# Shaping a Minibinder to the Surface of a NUDIX Protein

The surface that the binder covered on its target, a NUDIX domain-containing protein from Rhodobacterales, had two kinds of chemistry. On one side, a short helix and neighbouring segments formed a largely nonpolar patch. On the other, strands and a long loop presented lysines and arginines. All structures and outcomes described here were computed, and none was measured.

Target sequence: MKAVEKAVAAVVRPVGADLELLLFRHPLAGVQLPKGMVEPGETCTAAALRELHEEPGLHLSVKPQPIGVWNRYIPHRPGKGRVAQKHIWHIFALEVNNPLPNHWHHRAEGSPAEDGLIFEFFWRPLGPRLHKEVQSLFAPSVKKILYHYHQEANLAGP

Starting binder, 69 residues: DKLREEVLDAIDEFDKDDTIDSEEKDGKLIYFSKDPEKALAILEHLAKNYNTDLIFRDENGKEIIIKPN

Predicted structure:
């Protein structure tokens, strides 16, 4: 089984007493979190930061905090000539307090498949229904992010 | 074959709900889908970016050649 490691960046900002999560719209693949492959010789933490510097053009100095792993299993698909794969999604929280745009566009780069596509970046309130607003493969990641911050709110007390 | 693999990889990345399927017929891949509008949007983009013809089969069994332009 082929194993692939991916880093998922949960960029979170405060808005009053609430939090917002950074998302983007892929014009052909739907609403997603920033995500990229972990390169050879690269740590998952480094991959998360690199993806955020490259993809939306964000230069963040915050330390990524690991908040979970989600494993995607893709079965052998003989009709497509594809072997079984395991995708390991390492999810990191990056909490930002510096001013960032509320909405922007970024021209995709880095692969022939995505050349010419324009990604739309935006923020959404981090709440119990947010997982329904993302492409279905990202719903488990959104749920883990919400759980992480819900658990922290409970531990922080009043 | 390398080109074919690159297109299949891109389909896997774009079609995360796995709605696009394929079969080989006479040395050519033929694509088909339960969501033809989404499938055509993806295949049209990939035909253009990889500068290659792609073959899509609709619900009636009609084969449509998707050209890069």
């Amino acid at each position: 089984m082929k194993a692939v490691e991916k880093a998922v960046a949960a960029v979170v900002r405060p808005v009053g007493a609430d939090l917002e999560l950074l998302l983007f719209r892929h014009p052909l693949a739907g609403v997603q979190l920033p995500k990229g492959m972990v390169e050879p010789g690269e740590t998952c933490t480094a991959a998360a930061l690199r993806e955020l510097h490259e993809e939306p053009g964000l230069h963040l100095s915050v330390k990524p905090q690991p908040i979970g792993v989600w494993n995607r299993y893709i079965p052998h698909r003989p009709g497509k000539g594809r072997v079984a794969q395991k995708h390991i999604w390492h999810i990191f929280a990056l909490e930002v307090n510096n001013p960032l745009p509320n909405h922007w566009h970024h021209r995709a780069e880095g692969s022939p498949a995505e050349d010419g596509l324009i990604f739309e970046f935006f923020w959404r309130p981090l709440g119990p229904r947010l997982h329904k607003e993302v492409q279905s493969l990202f719903a488990p990641s959104v749920k883990k992010i919400l759980y992480h911050y819900h658990q922290e709110a409970n531990l922080a007390g009043p | 074959d390398k080109l074919r693999e690159e297109v299949l990889d891109a389909i896997d990345e774009f079609d995360k709900d796995d709605t696009i399927d394929s079969e080989e017929k006479d040395g050519k891949l033929i694509y088909f889908s339960k969501d033809p509008e989404k499938a055509l949007a993806i295949l049209e983009h990939l035909a253009k970016n990889y500068n290659t013809d792609l073959i899509f089969r609709d619900e009636n069994g009609k084969e449509i050649i998707i050209k890069p332009n």

The binder's first helix turned E5, D9, D12 and E13 toward target K6, R77 and R82, and set F14 against target H26, L28, A113 and E114. Its second helix brought H45, L46, N49 and Y50 alongside target P112, A113 and their neighbours. Each round was made from, and compared with, the best design so far, called the baseline. All edits were in the binder.

## The first helix and the loop beyond it

Round 1 introduced F14I/D15G/I65L, and predicted affinity fell. Isoleucine still met target L28, A113 and E114 but no longer reached H26, and binder D18 lost its salt bridge to target K80. Positions 15 and 65 had no stable target contact before or after, making the missing ring the likeliest cause.

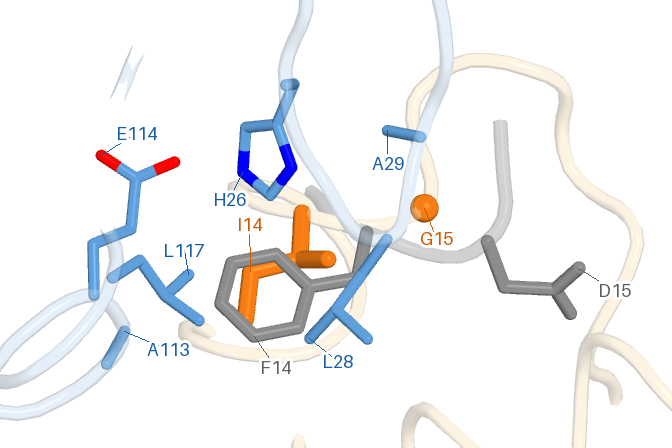
F14I/D15G near target H26, L28 and A113, with old side chains gray, new ones orange and target residues blue. These views use one predicted model apiece and draw its polar contacts as dashes; a bond that most other predictions lack is treated as absent in the text.

Round 2 introduced D15G/D17N/S22T, and predicted affinity rose. The binder shifted, letting the backbones of F14 and G15 hydrogen-bond to target Q135 and bringing F14 against target A29. Binder D12 exchanged target R77 and R82 for R72, while binder K16 moved away from the like charge of target K35. N17 gave up the aspartate's hydrogen bonds, and T22 made no lasting contact. Glycine's backbone freedom may have allowed this seating, although no edit was isolated. All three entered the baseline.

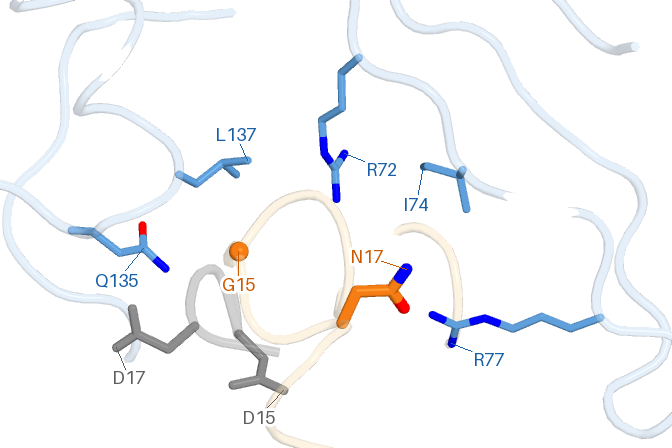
D17N/D15G near target R72, R77 and Q135, with the old binder overlaid on the new pose.

L8Y/I42L, in round 3, was inferior by the score. Leucine 8 had rested on target R82, whereas tyrosine lay against target R77 and K80. Binder L42 gained firmer contact with target L28, so added packing alone did not make a better design.

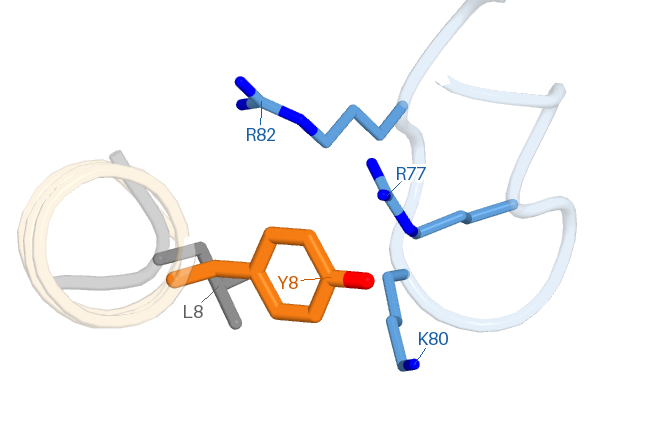
L8Y beside target R77, K80 and R82.

In round 4, D1G/F14I/T22S was predicted to impair binding severely. Isoleucine only grazed the site that phenylalanine had filled, the residue's backbone bond to target Q135 disappeared, and binder L46 left target A113. A short, branched side chain probably could not replace a broad ring. The other edited positions made little or no contact.

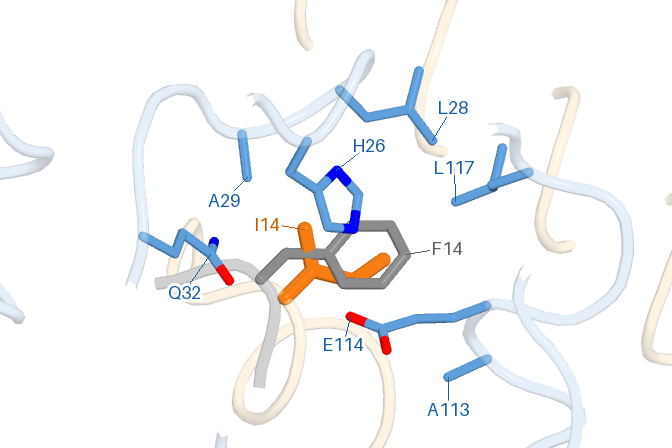
F14I among target H26, L28, A29 and A113.

## The second helix

With L46E/Y50L in round 5, predicted affinity fell steeply. The binder could not be placed reliably, leaving only the old contacts to interpret. Both original residues had packed against target A113, and Y50 had also covered target P112 and bonded to the A113 backbone. Adding a charge here while removing the tyrosine was plausibly costly.

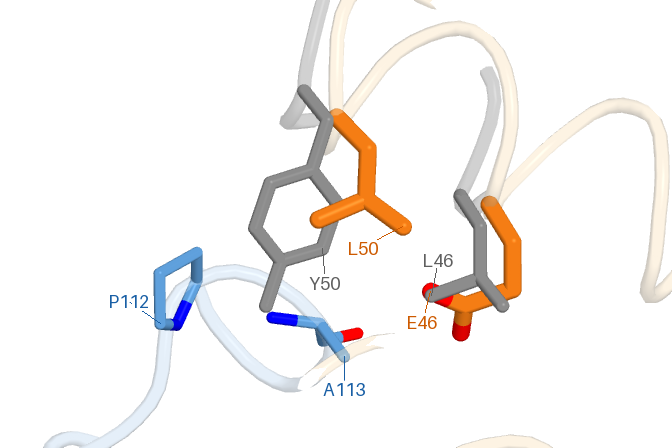
L46E/Y50L opposite target P112 and A113.

Round 6 tested D18G/Y50L, which was predicted to impair binding. Leucine kept contact with target P112 but lost both the packing and the hydrogen bond at A113, consistent with its lack of a ring and hydroxyl. Binder F14 and G15 also lost their backbone bonds to target Q135. Position 18 had no stable contact, though glycine there might have altered the loop.

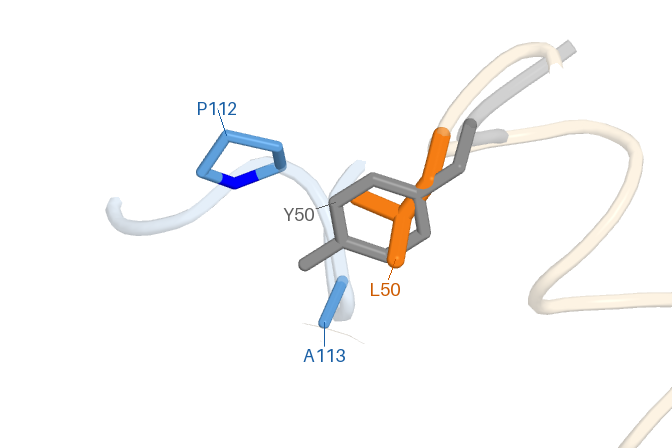
Y50L beside target P112 and A113.

## Where the nonpolar patch meets the basic surface

F14S/G15T, in round 7, was far inferior by the score. The small, polar serine merely brushed target H26, L28 and A29, and the binder shifted, separating its L46 from target A113. T15 preserved the backbone bond to target Q135, which suggested that lost ring packing was the larger problem.

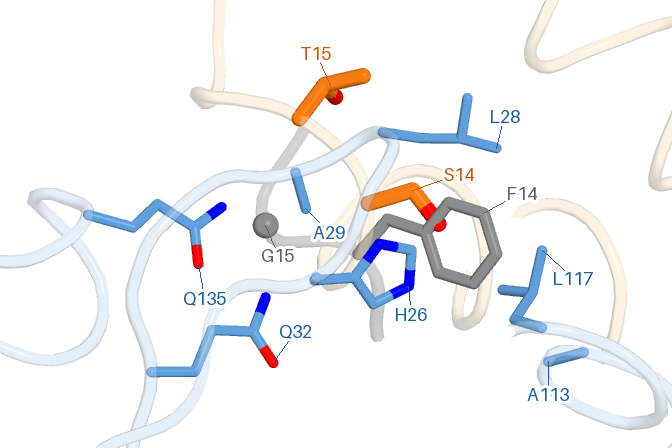
F14S/G15T near target H26, L28, A29 and Q135.

Round 8 combined E5K/E13H/Y50N, and predicted affinity fell sharply. Replacing the glutamates removed salt bridges to target R82, K6 and K35, although H13 found a hydrogen bond to target E114. N50 made no lasting contact. Because charge pairing and nonpolar packing were disturbed together, their costs could not be separated.

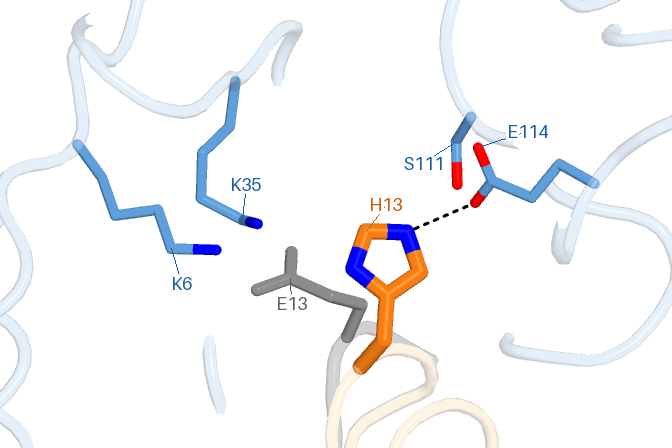
E13H among target K6, K35, S111 and E114.

The edits of round 9, L8V/G15F, were predicted to impair binding. The new phenylalanine occupied target H26, L28, A113 and L117, while binder F14 lost its packing on target H26 and L28. The adjacent rings appeared to compete for one site. Meanwhile, position 8 moved from target R82 to R77, G79 and K80.

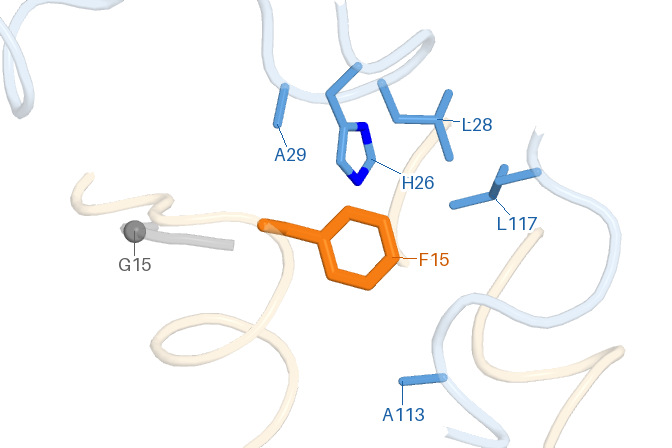
G15F near target H26, L28, A113 and L117, with the old binder overlaid on the new pose.

For L8F/D21E/I42R in round 10, predicted affinity fell greatly, and no dependable arrangement of the complex emerged. Phenylalanine enlarged the residue that had rested on target R82, and arginine put a charge at a position near nonpolar target L28. Either might have interfered, but there were no new contacts to check.

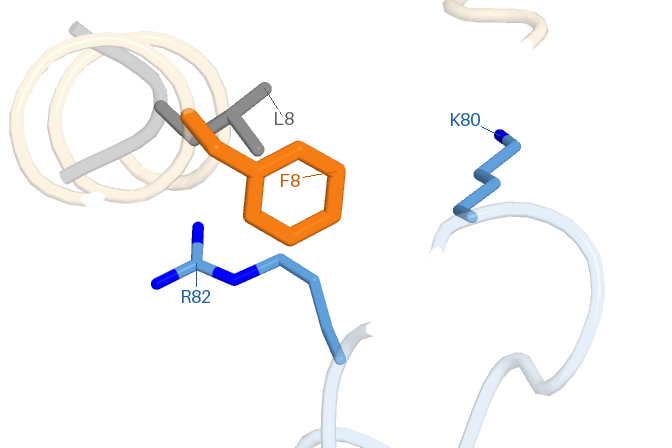
L8F near target K80 and R82, with the variant overlaid on the earlier design's pose.

Round 11 paired F14I/K16F and was inferior by the score. I14 retained packing only on target H26, with its backbone now bonded to target Q32. F16 simply met target A29, as lysine had. Binder E13 also lost its salt bridges to target K6 and K35, so the disturbance extended to the charged surface.

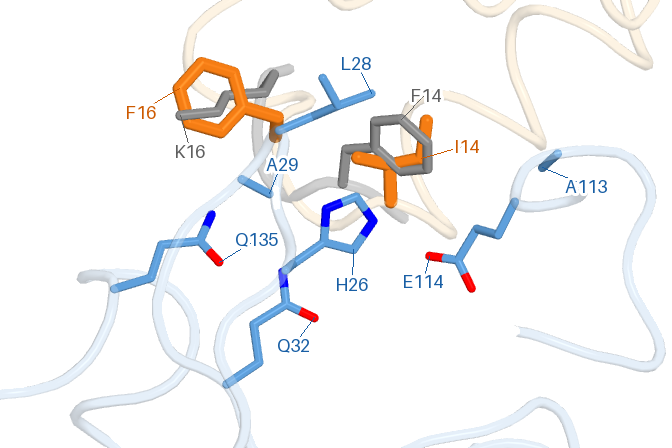
F14I/K16F beside target H26, A29 and Q32.

In round 12, K16Y/Y50W was predicted to impair binding greatly. Binder K16 had lain against target A29, and Y50 against target P112 and A113, but the variant's placement was uncertain. Tryptophan is bulkier than tyrosine and donates its hydrogen bond from a different position, which may have mattered, as may the new ring at 16.

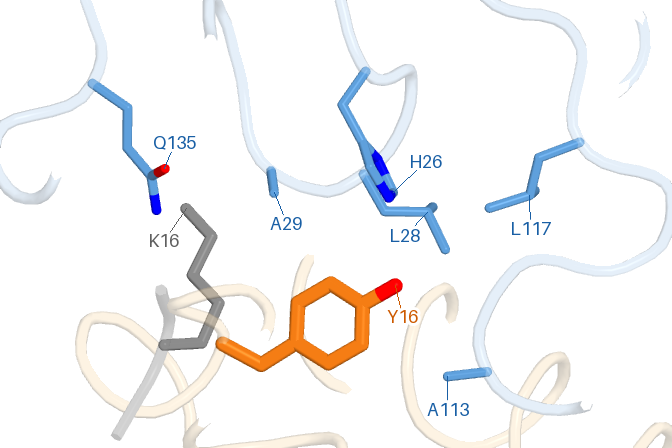
K16Y near target L28, A29 and Q135.

Round 13, F14L/H45K, proved far inferior by the score and yielded no trustworthy model of the complex. Both original rings had touched target L28, and H45 had also packed on target L117 and bonded to the backbone of A113. The edits probably weakened the hold of both helices on the same patch.

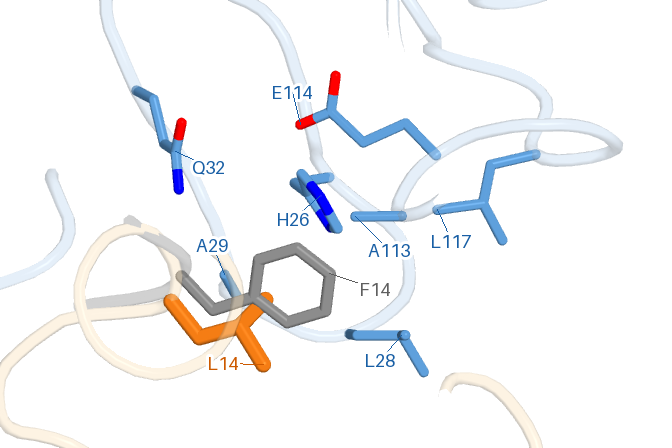
F14L among target H26, L28, A113 and L117.

With L8G/F14A/I42F in round 14, predicted affinity fell. Glycine lost contact with target R82, and alanine kept the backbone bond to target Q135 but none of the ring's packing. Binder F42 settled against target L28. That may have offered some compensation, but the contacts did not clearly explain why this variant suffered less than several with larger residues at 14.

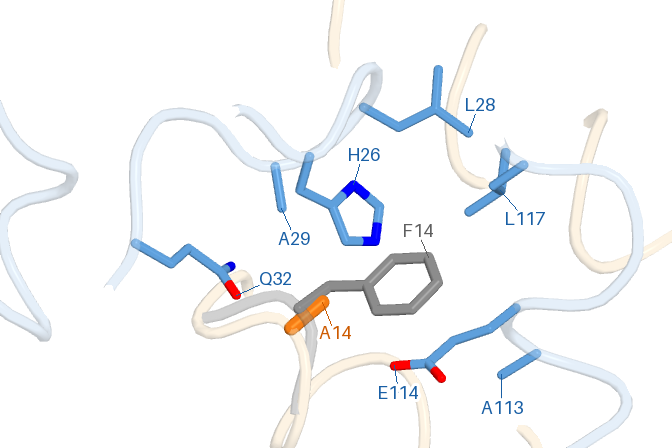
F14A facing target H26, L28, A29 and A113.

Round 15 brought D9E/F14S/T22W, which was predicted to impair binding strongly. In a shifted pose, E9 paired with target K6 in place of R82, and W22 packed and hydrogen-bonded at target K80. Serine scarcely engaged the nonpolar patch, and binder L46 lost target A113. New contacts on the basic side apparently could not offset these losses.

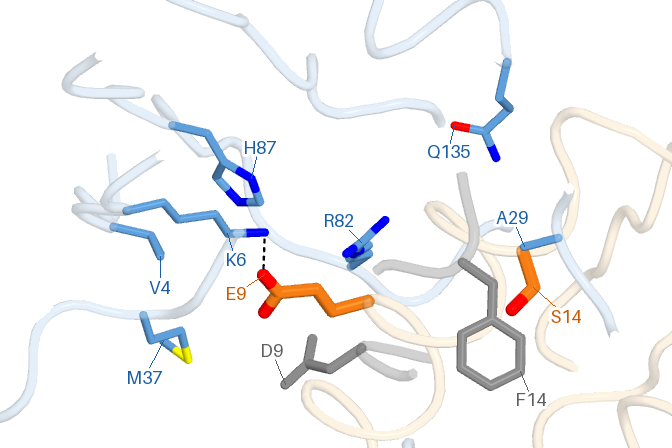
F14S/D9E near target K6, A29, R82 and H87.

A10F/G15L, in round 16, was much inferior by the score. F10 reached target L28 and A113, but the binder moved and its F14 lost target A113. L15 lacked glycine's backbone bond to target Q135. As in round 9, an extra ring may have displaced useful packing, though the loop edit could also have been responsible.

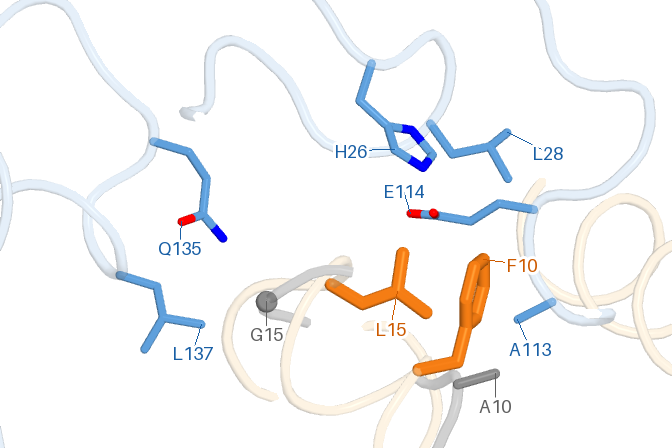
A10F/G15L beside target L28, A113 and Q135.

Round 17 joined L8Y/F14I, and predicted affinity fell a long way. Here tyrosine stayed on target R82, as leucine had. Isoleucine packed only on target H26 and bonded through its backbone to target Q32, again pointing to poor coverage of the patch as a likely cause.

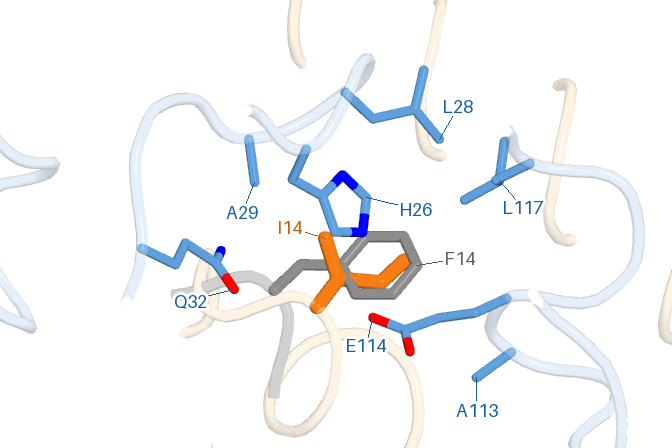
F14I near target H26, L28 and Q32.

## The acidic face and its neighbours

In round 18, D9E/L46Y/Y50I was far inferior by the score. No reliable pose was found. The edits lengthened the acid that had paired with target R82 and reshaped the side chains over target P112 and A113. Isoleucine's side chain could not supply the tyrosine's hydrogen bond, but its share of the loss remained unknown.

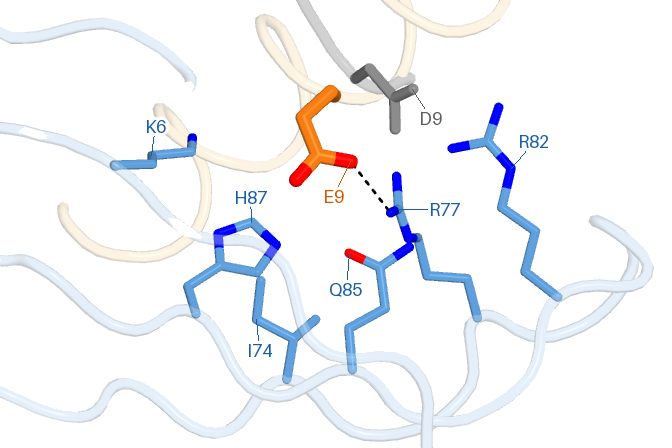
D9E among target K6, R77, R82 and H87.

In round 19, R4S/E13D was superior by the score. The shorter acid kept its salt bridge to target K6 and released K35. Next to it, binder D12 traded its salt bridge with target R72 for a backbone hydrogen bond, packed on target I74 and paired with target R77. This rearrangement may have outweighed the loss of G15's bond to target Q135. Position 4 made no stable contact, but removing a positive charge could also have suited the basic surface. Both edits entered the baseline.

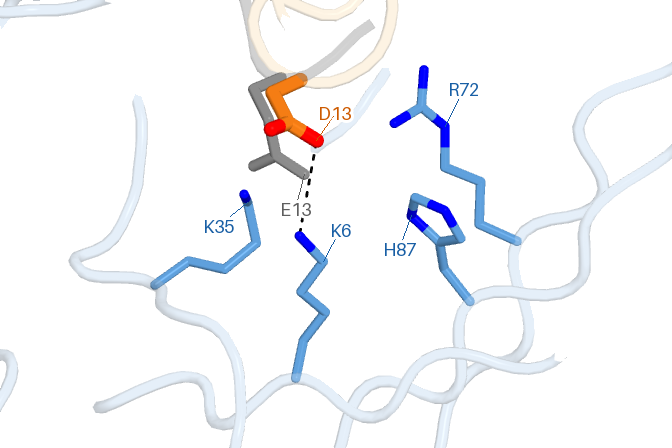
E13D near target K6, K35, R72 and H87.

## The interface as a whole

The best design came from round 19 and carried R4S/E13D/D15G/D17N/S22T. Its predicted affinity exceeded that of the starting binder, and its interface was modelled with confidence.

Final sequence: DKLSEEVLDAIDDFGKNDTIDTEEKDGKLIYFSKDPEKALAILEHLAKNYNTDLIFRDENGKEIIIKPN

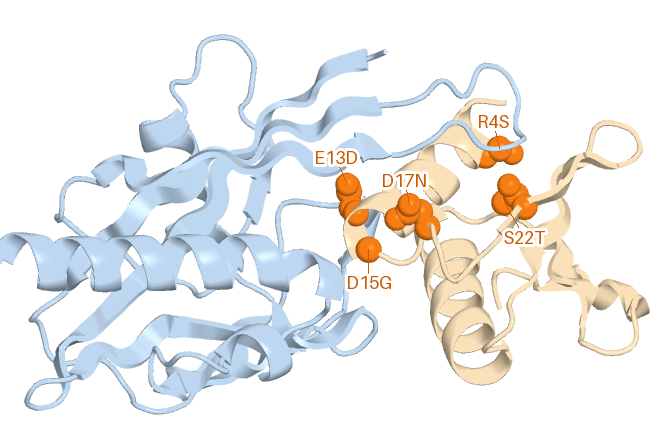
The final complex, with the target pale blue, the binder pale orange and side chains that differ from the start as orange spheres.

On the nonpolar patch, the predictions favored phenylalanine at binder position 14, spread across target H26, L28, A29, A113 and E114. Beside it they favored the original second helix: H45 and L46 for packing, N49 for hydrogen bonds to the target backbone, and Y50 for both. Every variant that replaced F14 or Y50 fared worse, although each carried other edits too.

On the basic side, they favored an acidic first helix, with D9 and D12 pairing with target R82, D12 also with target R77, and D13 with target K6. Leucine at 8 lay against target R82. Beyond the helix, the preferred combination was flexible G15 with polar N17 and T22, which ultimately hydrogen-bonded to target R72 and the backbone of target P78, respectively.

The predictions argued against smaller side chains at 14 or 50, extra rings at 8, 10, 15 or 16, new charges at 42, 45 or 46, and removal of the acids facing the target's lysines and arginines.